Antibody design against the copper-sensing repressor CsoR

The surface covered by this antibody Fv is largely helical, with a stretch rich in arginines beside a patch of small residues such as glycine, alanine and serine. It belongs to CsoR, a copper-sensing transcriptional repressor from Bacillota. Every structure and binding effect described here is a computer prediction, and none is a measurement.

Target sequence: MEKGLCDEARARIINRFRRIEGQARGIQRMLAEHQDCREIIGQISALKAAVENAGKAFLIDYVEKCLEEELARGGDYRKTLREALSLLLTSRLS

Starting design: VH: EVKLLESGPGLVAPSESLSITCTISGFLLTDHDVSWIRQPPGKGLEWLGVITSQGFTFFNSLFKSRLSITRDNSKSQVFLEMDSLQTDDTAMYYCAKFDEDDDKLYWGQGTSVTVSS VL: EIVMTQSPKFMSTSIGDRVNITCKATQNIHELVTWYQQKPGQSPQALIFLADKRNTGVPARFTGSGSGTDFTLTINNVKSEDLADYFCLQTYEYPLTFGSGTKLEIK

The two are predicted to dock like this:
Amino acid sequence: MEKGLCDEARARIINRFRRIEGQARGIQRMLAEHQDCREIIGQISALKAAVENAGKAFLIDYVEKCLEEELARGGDYRKTLREALSLLLTSRLS
Amino acid sequence: EVKLLESGPGLVAPSESLSITCTISGFLLTDHDVSWIRQPPGKGLEWLGVITSQGFTFFNSLFKSRLSITRDNSKSQVFLEMDSLQTDDTAMYYCAKFDEDDDKLYWGQGTSVTVSS
Amino acid sequence: EIVMTQSPKFMSTSIGDRVNITCKATQNIHELVTWYQQKPGQSPQALIFLADKRNTGVPARFTGSGSGTDFTLTINNVKSEDLADYFCLQTYEYPLTFGSGTKLEIK
Repeated sequence: MEKGLCDEARARIINRFRRIEGQARGIQRMLAEHQDCREIIGQISALKAAVENAGKAFLIDYVEKCLEEELARGGDYRKTLREALSLLLTSRLS
Repeated sequence: EVKLLESGPGLVAPSESLSITCTISGFLLTDHDVSWIRQPPGKGLEWLGVITSQGFTFFNSLFKSRLSITRDNSKSQVFLEMDSLQTDDTAMYYCAKFDEDDDKLYWGQGTSVTVSS
Repeated sequence: EIVMTQSPKFMSTSIGDRVNITCKATQNIHELVTWYQQKPGQSPQALIFLADKRNTGVPARFTGSGSGTDFTLTINNVKSEDLADYFCLQTYEYPLTFGSGTKLEIK
């Protein structure tokens, strides 16, 4: 089993960031068109949430891979799970 | 299993308001965006707007002045309101969940709305 | 906003034929296109997502291709049950935008 995400999981994370890119371009367009400031701030808040959600999705995929590897070795998956959850909680992605 | 079910008035008089409820199951409104889409008879699909997982709304600029989208997360419901209906607002109205993992919309069955005097 | 220009609007074809339906975006949207099939009286059903990935249960005769701005849905060996409307959707940015649709009829 390869270290890191498999190709399918990696592609999903890349696509989330492509949507984040689109949201950022949308904000540039709103600014250039002098759209309402509250709407622009709302879009910025939505972008922040999208980045946080992409990070969470990445960590979830990483944890799943680590757990699969640990189970294949017959190791103690509880320790691996604790370490992954600690990373999520300390990453400030929520 | 993801399900969305639209419930609306069926018939609306011109110049009155439309209210449609989308009841969802199989996912949390706080995890996924929900869009409203309509299809006039014999015509293409029109995206009306979205309420994001974070509760922000975005509207199609052509309809922005007439639309409101709200939700009740505890009841798993999303609400579409549209003001000042005219006969060309006659359409099938759908709610749809956006799935960020596979980049797809999951559609409700739709509810028919006819604007007629 | 991103405009999705879909063609043709109408296609009449014979069983066994190959059909191509195209969508062109006004800017680079990578692979963020979904193709839908809508049979009369039904909700739209996803055929192809992320430009070229076949949705579960979709026959192999449906294929998607393209990236960037130019996208194609290909139906090989058309069958009578393929009578439907087809449309593309971009999910790169809000507002989400649809192609104008293609009505496929079987002669």

Binder residues carry H: for the heavy chain or L: for the light chain, and target residues have no prefix. Numbering runs sequentially along each chain. Each variant is built on the current lead, initially the starting design, and compared with it.

Variant 1. Aspartate goes in place of H:Glu100 in CDR-H3, and valine in place of L:Thr91 in CDR-L3. The glutamate forms a salt bridge with Arg16 and a backbone hydrogen bond with Arg19, which the threonine only grazes. In silico the variant performs on a par with the starting design, and neither edit is kept. The shorter acid shifts its salt bridge to Arg19, while valine remains peripheral. Trading one arginine partner for another may leave the balance unchanged.

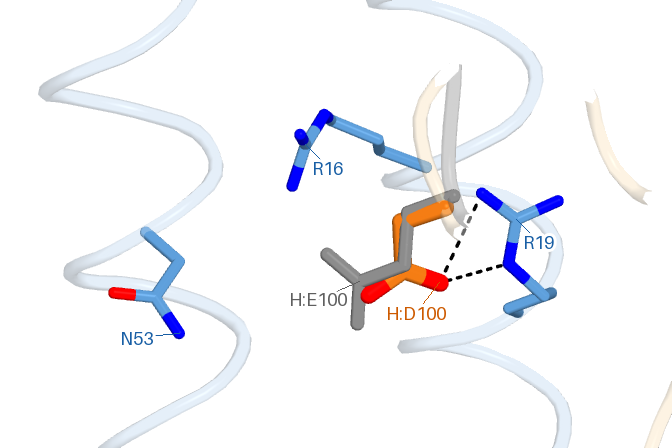
Aspartate in place of H:Glu100 near Arg16, Arg19 and Asn53, with the old side chain gray, the new one orange and target residues blue. Each close-up shows one of several predicted models, with close polar atoms joined by dashes; a bond that most other predictions lack is treated as absent in the text.

Variant 2. The single edit is isoleucine in place of L:Leu32, a CDR-L1 residue lying against Asn15 and Arg18. This variant underperforms in silico and is dropped. Its complex cannot be modelled reliably, so no contacts explain the result. Isoleucine is equally hydrophobic but branches closer to the backbone, which suggests that shape matters here.

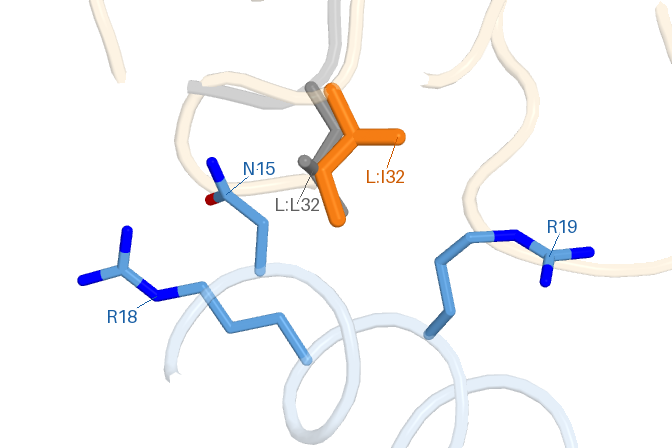
Isoleucine in place of L:Leu32, with Asn15, Arg18 and Arg19.

Variant 3. CDR-H3 receives leucine in place of H:Phe98, which rests against Arg19, and glutamine in place of H:Asp101, which pairs with Arg16. The starting design outperforms this combination in silico and stays the current lead. No dependable binding geometry emerges. Losing either an aromatic face or a negative charge beside arginine could be costly, but the two effects cannot be separated.

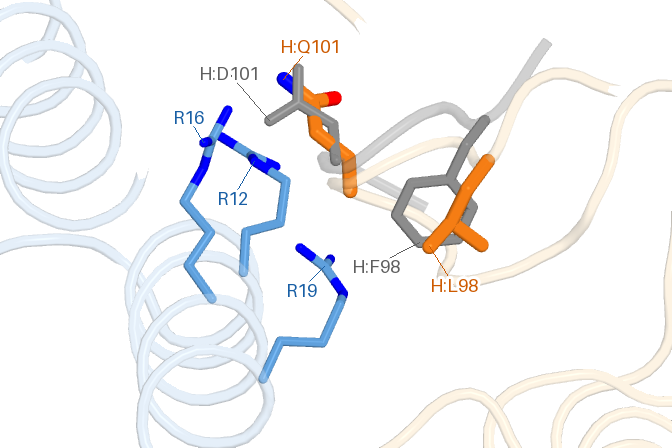
Leucine in place of H:Phe98 and glutamine in place of H:Asp101, with Arg12, Arg16 and Arg19.

Variant 4. Here tyrosine stands in place of L:Glu31, the CDR-L1 residue that forms a salt bridge with Arg18. The variant underperforms by a wide margin in silico and is discarded. Its placement on the target is too uncertain to interpret. The large ring may fit poorly where a flexible polar side chain meets the arginine.

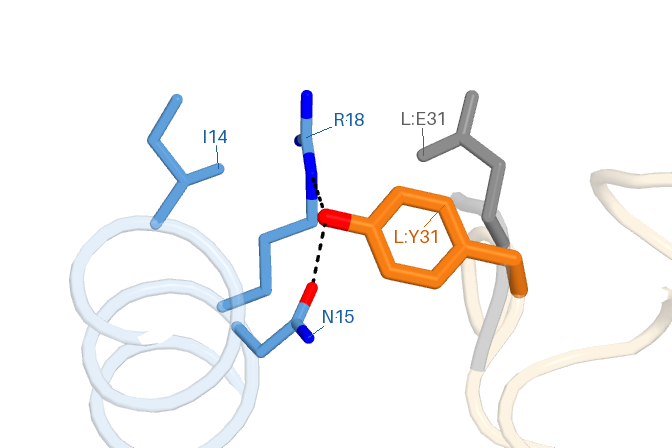
Tyrosine in place of L:Glu31, with Ile14, Asn15 and Arg18.

Variant 5. Glutamine is put in place of L:Leu50 in CDR-L2, and aspartate in place of L:Tyr94 in CDR-L3. The leucine touches Asn15, whereas the tyrosine has no consistent partner. Together the edits outperform the starting design in silico, and both enter the new lead. L:Gln50 hydrogen-bonds to Asn15, and L:Asp94 forms a salt bridge with Arg19. Around them, H:Phe58 reaches Met30, and backbone hydrogen bonds appear from H:Phe59 to Glu39 and from L:Thr91 to Arg19. Meanwhile H:Glu100 and H:Asp103 lose their bonds to Arg19, and L:Leu32 leaves Asn15. Better polar matching probably helps, though neither edit can take sole credit.

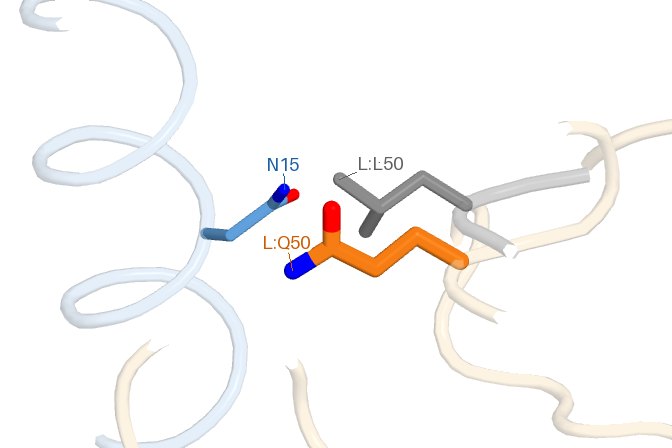
Glutamine in place of L:Leu50, with Asn15.

Variant 6. Asparagine in place of H:Phe58 accompanies aspartate in place of H:Glu100. The CDR-H2 phenylalanine now spans Met30, Glu39 and Gln43, and the glutamate pairs with Arg16. In silico the pair underperforms, so the current lead stands. Aspartate retains the salt bridge, but asparagine reaches only Gln43, and the H:Phe59 bond to Glu39 disappears. The missing ring is the likelier cause, since the same aspartate was tolerated in variant 1.

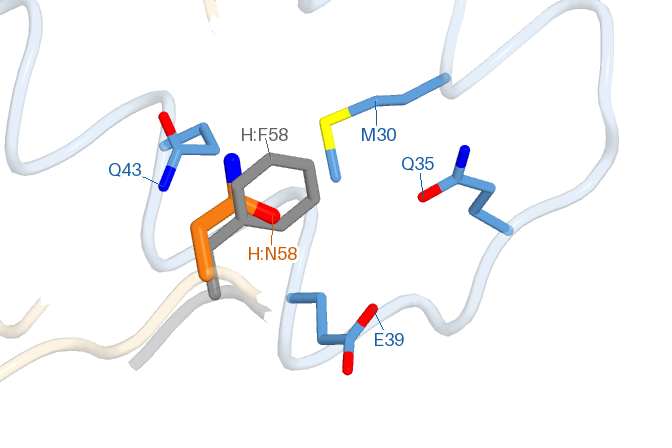
Asparagine in place of H:Phe58, with Met30, Gln35, Glu39 and Gln43.

Variant 7. The edit is glutamine in place of L:Glu93, which sits over Gly22 and forms a salt bridge from CDR-L3 to Arg29. It outperforms the current lead in silico and is carried forward. Glutamine lies across Gly22 and Gly26 and hydrogen-bonds to the Gly22 backbone. Next door, L:Asp94 gains hydrogen bonds with Gln23, and L:Leu32 returns to Asn15, although L:Gln27 loses its bond to Arg29. Glycines leave the helix backbone exposed, and an amide can donate a hydrogen bond there as a carboxylate cannot. That apparently outweighs the salt bridge.

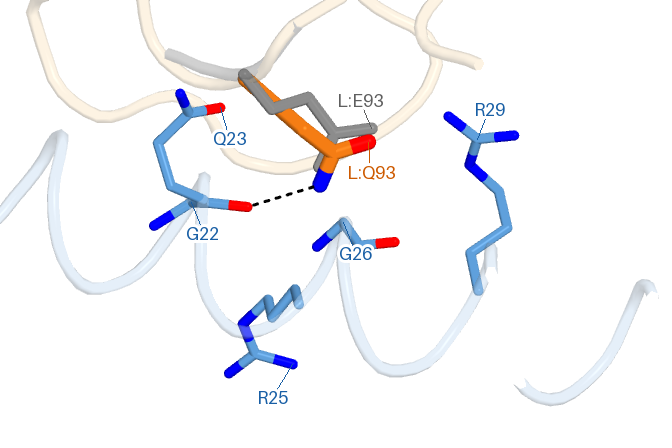
Glutamine in place of L:Glu93, with Gly22, Gln23, Arg25, Gly26 and Arg29.

Variant 8. This variant has tryptophan in place of H:Asp103 in CDR-H3 and histidine in place of L:Leu32. The aspartate only brushes Asn15 and Arg19, while the leucine nestles among Asn15, Arg18 and Arg19. It severely underperforms in silico, and both edits are dropped. Without a trustworthy model of the complex, the cause is open. Either ring could crowd the interface, and variant 2 already shows that the leucine is sensitive to replacement.

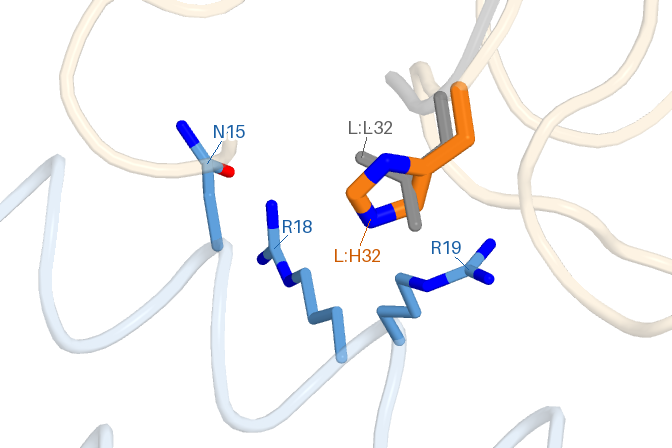
Histidine in place of L:Leu32, with Asn15, Arg18 and Arg19.

Variant 9. CDR-H2 takes asparagine in place of H:Phe56, which covers Gly42 and Ser45, and tyrosine in place of H:Phe59, whose backbone bonds to Glu39. The result matches the current lead in silico and is not adopted. Asparagine still touches Gly42 and adds a hydrogen bond to Ser45, perhaps compensating for its smaller surface. Tyrosine keeps the Glu39 bond, as is reasonable for a backbone interaction.

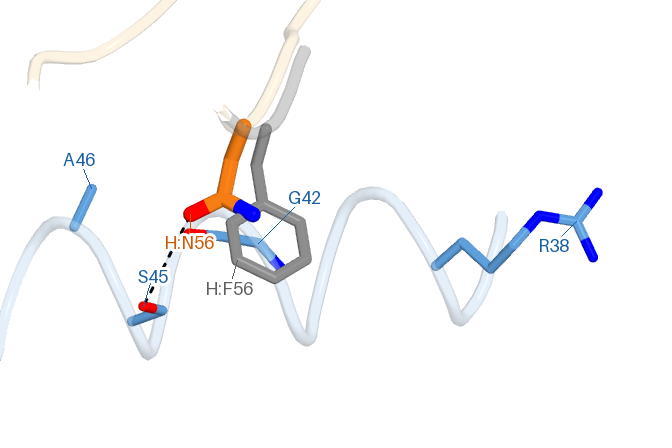
Asparagine in place of H:Phe56, with Arg38, Gly42, Ser45 and Ala46.

Variant 10. Methionine is introduced in place of H:Asp103, and tyrosine in place of L:His30 in CDR-L1. The aspartate is marginal to Asn15 and Arg19; the histidine contacts Arg18 and hydrogen-bonds to Glu21. This pair outperforms the current lead in silico and replaces it. Methionine lies along Arg16 and Arg19, and tyrosine keeps the histidine's interactions while also resting against Glu21. H:Glu100 gains a bond to Asn53, H:Asp101 to Arg12 and L:Gln93 to Arg29, while L:Gln50 loses its bond to Asn15. Arginine and glutamate have nonpolar stems, and covering them may explain the gain, although each edit's share is unknown.

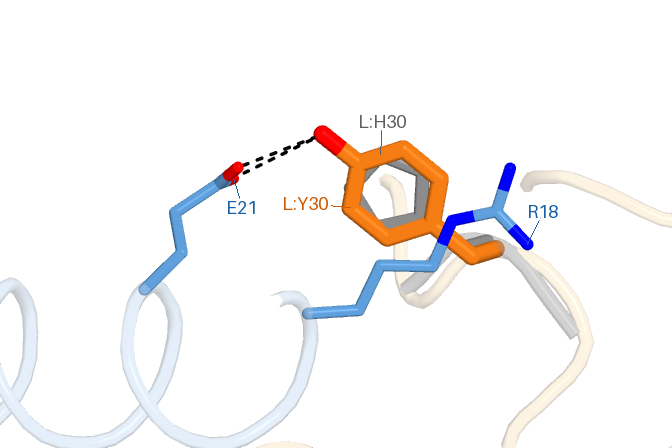
Tyrosine in place of L:His30, with Arg18 and Glu21.

Variant 11. Asparagine in place of H:Phe58 is combined with glutamate in place of L:Gln93. The ring contacts Met30, Glu39 and Gln43, and the glutamine bonds to Arg29 and the Gly22 backbone. In silico the variant underperforms heavily and is set aside. Asparagine hardly reaches Met30 and Gln43, and glutamate regains the Arg29 salt bridge but gives up the Gly22 bond. L:Asp94 loses its backbone bond to Gln23, and H:Thr52 and H:Gln54 part from Ala46 and Ala49. Given variants 6 and 7, both edits probably contribute.

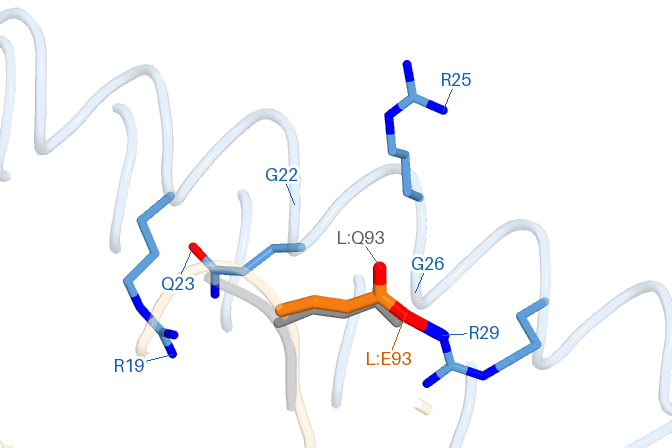
Glutamate in place of L:Gln93, with Arg19, Gly22, Gln23, Arg25, Gly26 and Arg29.

Variant 12. The edits are tryptophan in place of H:Gln54, which touches Ala49 from CDR-H2, and alanine in place of L:Tyr92 in CDR-L3. That tyrosine covers Arg18, Glu21 and Gly22 and hydrogen-bonds to Glu21 and Arg25. The variant underperforms in silico, leaving the current lead unchanged. Tryptophan finds no partner beyond Ala49, and alanine only skims the helix. CDR-H3 loses its bonds to Asn53 and Arg12, though L:Gln50 recovers Asn15. Removal of the tyrosine's ring and hydroxyl is the most plausible cause, but is not tested alone.

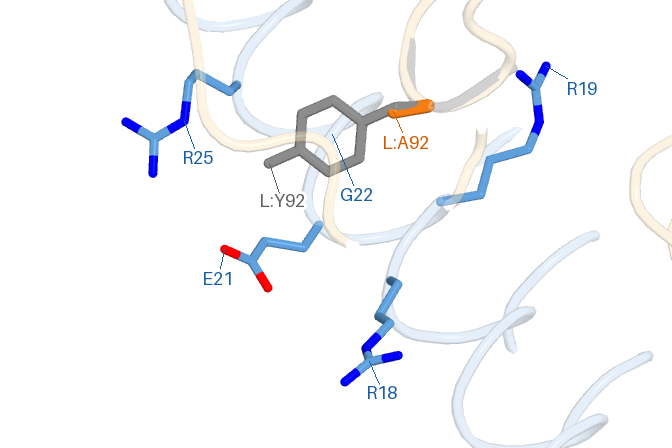
Alanine in place of L:Tyr92, with Arg18, Arg19, Glu21, Gly22 and Arg25.

Variant 13. CDR-L3 receives histidine in place of L:Asp94 and valine in place of L:Leu96. The aspartate pairs with Arg19 and hydrogen-bonds to Gln23, while the leucine just grazes Arg19. The current lead far outperforms this variant in silico and is retained. Histidine touches Gln23 and Gln43 without those polar bonds, and valine makes no lasting contact. H:Glu100 picks up Arg19 and H:Phe56 reaches Ile41, but CDR-H2 loses Met30, Ala46 and Ala49. The pattern suggests that the aspartate helps seat the whole interface, although the valine may share the blame.

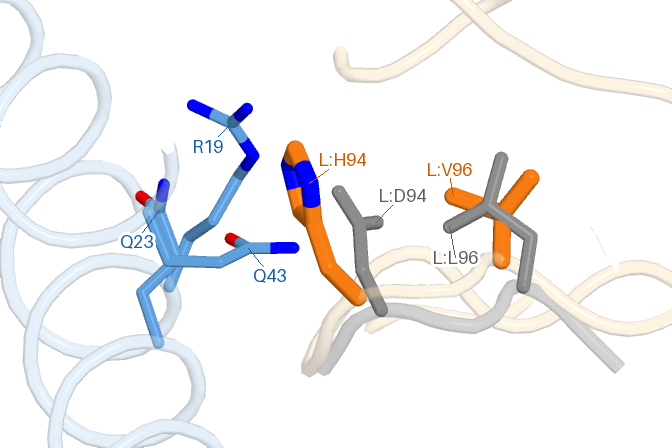
Histidine in place of L:Asp94 and valine in place of L:Leu96, with Arg19, Gln23 and Gln43.

Variant 14. Tyrosine goes in place of H:Phe56, over Gly42 and Ser45, and asparagine in place of L:Glu31, the salt-bridge partner of Arg18. Performance in silico is essentially unchanged, and the edits are not kept. Tyrosine preserves the ring's contacts, asparagine hydrogen-bonds to Arg18, and L:Gln50 bonds to Asn15 again. A charge at L:31 therefore seems dispensable, which points to bulk or shape as the problem in variant 4.

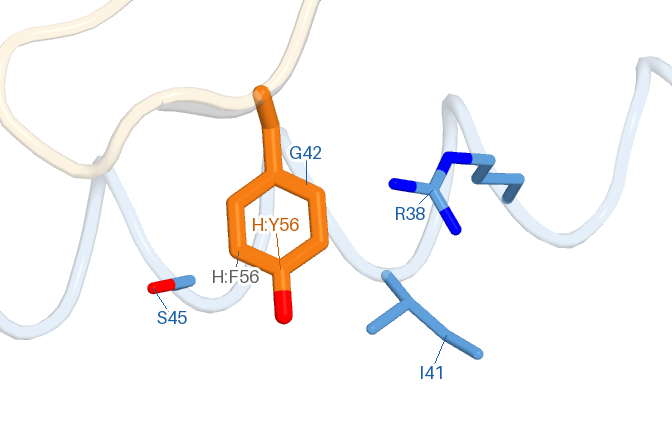
Tyrosine in place of H:Phe56, with Arg38, Ile41, Gly42 and Ser45.

Variant 15. Lysine in place of H:Phe58 is paired with phenylalanine in place of L:Leu32. The original ring meets Met30, Glu39 and Gln43, and the leucine meets Asn15, Arg18 and Arg19. This variant markedly underperforms in silico and is discarded. Lysine keeps Met30 and Gln43 but misses Glu39 despite its opposite charge, while phenylalanine keeps the leucine's partners. H:Glu100 gains Arg19 but loses Asn53, H:Asp101 loses Arg12, and H:Met103 leaves Arg16. The larger residue at L:32 may displace CDR-H3, though either edit could be responsible.

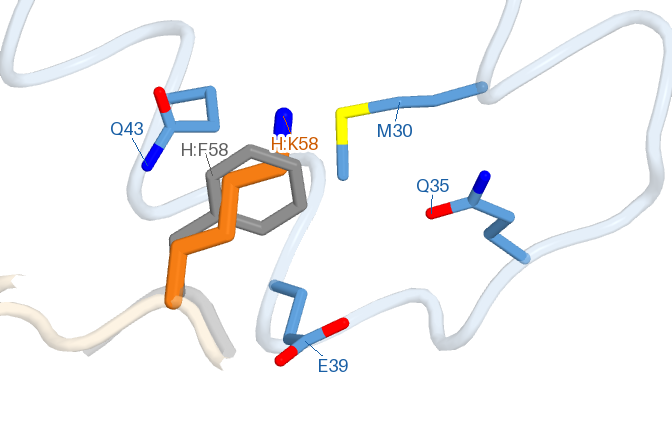
Lysine in place of H:Phe58, with Met30, Gln35, Glu39 and Gln43.

The best design overall is variant 10, which carries H:Met103, L:Tyr30, L:Gln50, L:Gln93 and L:Asp94. It far outperforms the starting design in silico, and its interface is predicted with confidence.

Final design: VH: EVKLLESGPGLVAPSESLSITCTISGFLLTDHDVSWIRQPPGKGLEWLGVITSQGFTFFNSLFKSRLSITRDNSKSQVFLEMDSLQTDDTAMYYCAKFDEDDMKLYWGQGTSVTVSS VL: EIVMTQSPKFMSTSIGDRVNITCKATQNIYELVTWYQQKPGQSPQALIFQADKRNTGVPARFTGSGSGTDFTLTINNVKSEDLADYFCLQTYQDPLTFGSGTKLEIK

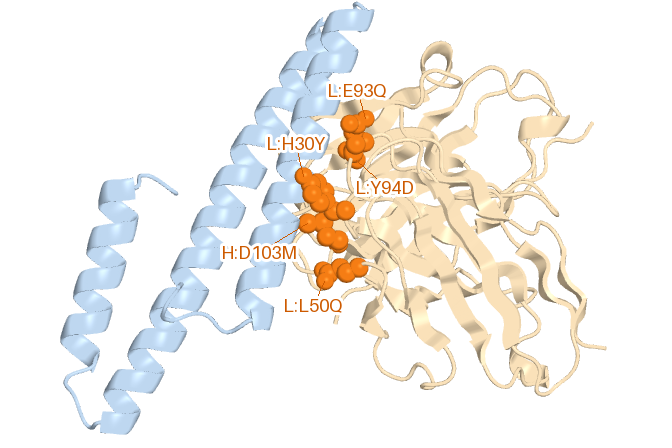
The final complex, with the target pale blue, the binder pale orange and side chains that differ from the start as orange spheres.

For this target, the predictions favor acids placed against particular arginines: L:Asp94 at Arg19 and Gln23, and H:Glu100 and H:Asp101 at Arg16, with the latter also reaching Arg12. They also favor covering the arginine side chains with H:Phe98, H:Met103 and L:Leu32, and placing tyrosines at L:30 and L:92 to combine packing with hydrogen bonds to Glu21. Over the exposed backbone at Gly22, neutral L:Gln93 is preferred to an acid. On the neighboring patch, H:Phe58 suits Met30, Glu39 and Gln43, and framework residue H:Lys64 pairs with Asp36 and Glu39.

There appears to be some freedom at H:56, which accepts tyrosine or asparagine, and at L:31, which accepts asparagine. The predictions argue against tyrosine at L:31 and isoleucine at L:32. On the less direct evidence of paired edits, they also disfavor rings at L:32, polar replacements for H:Phe58, and removal of the L:Tyr92 ring or the L:Asp94 carboxylate.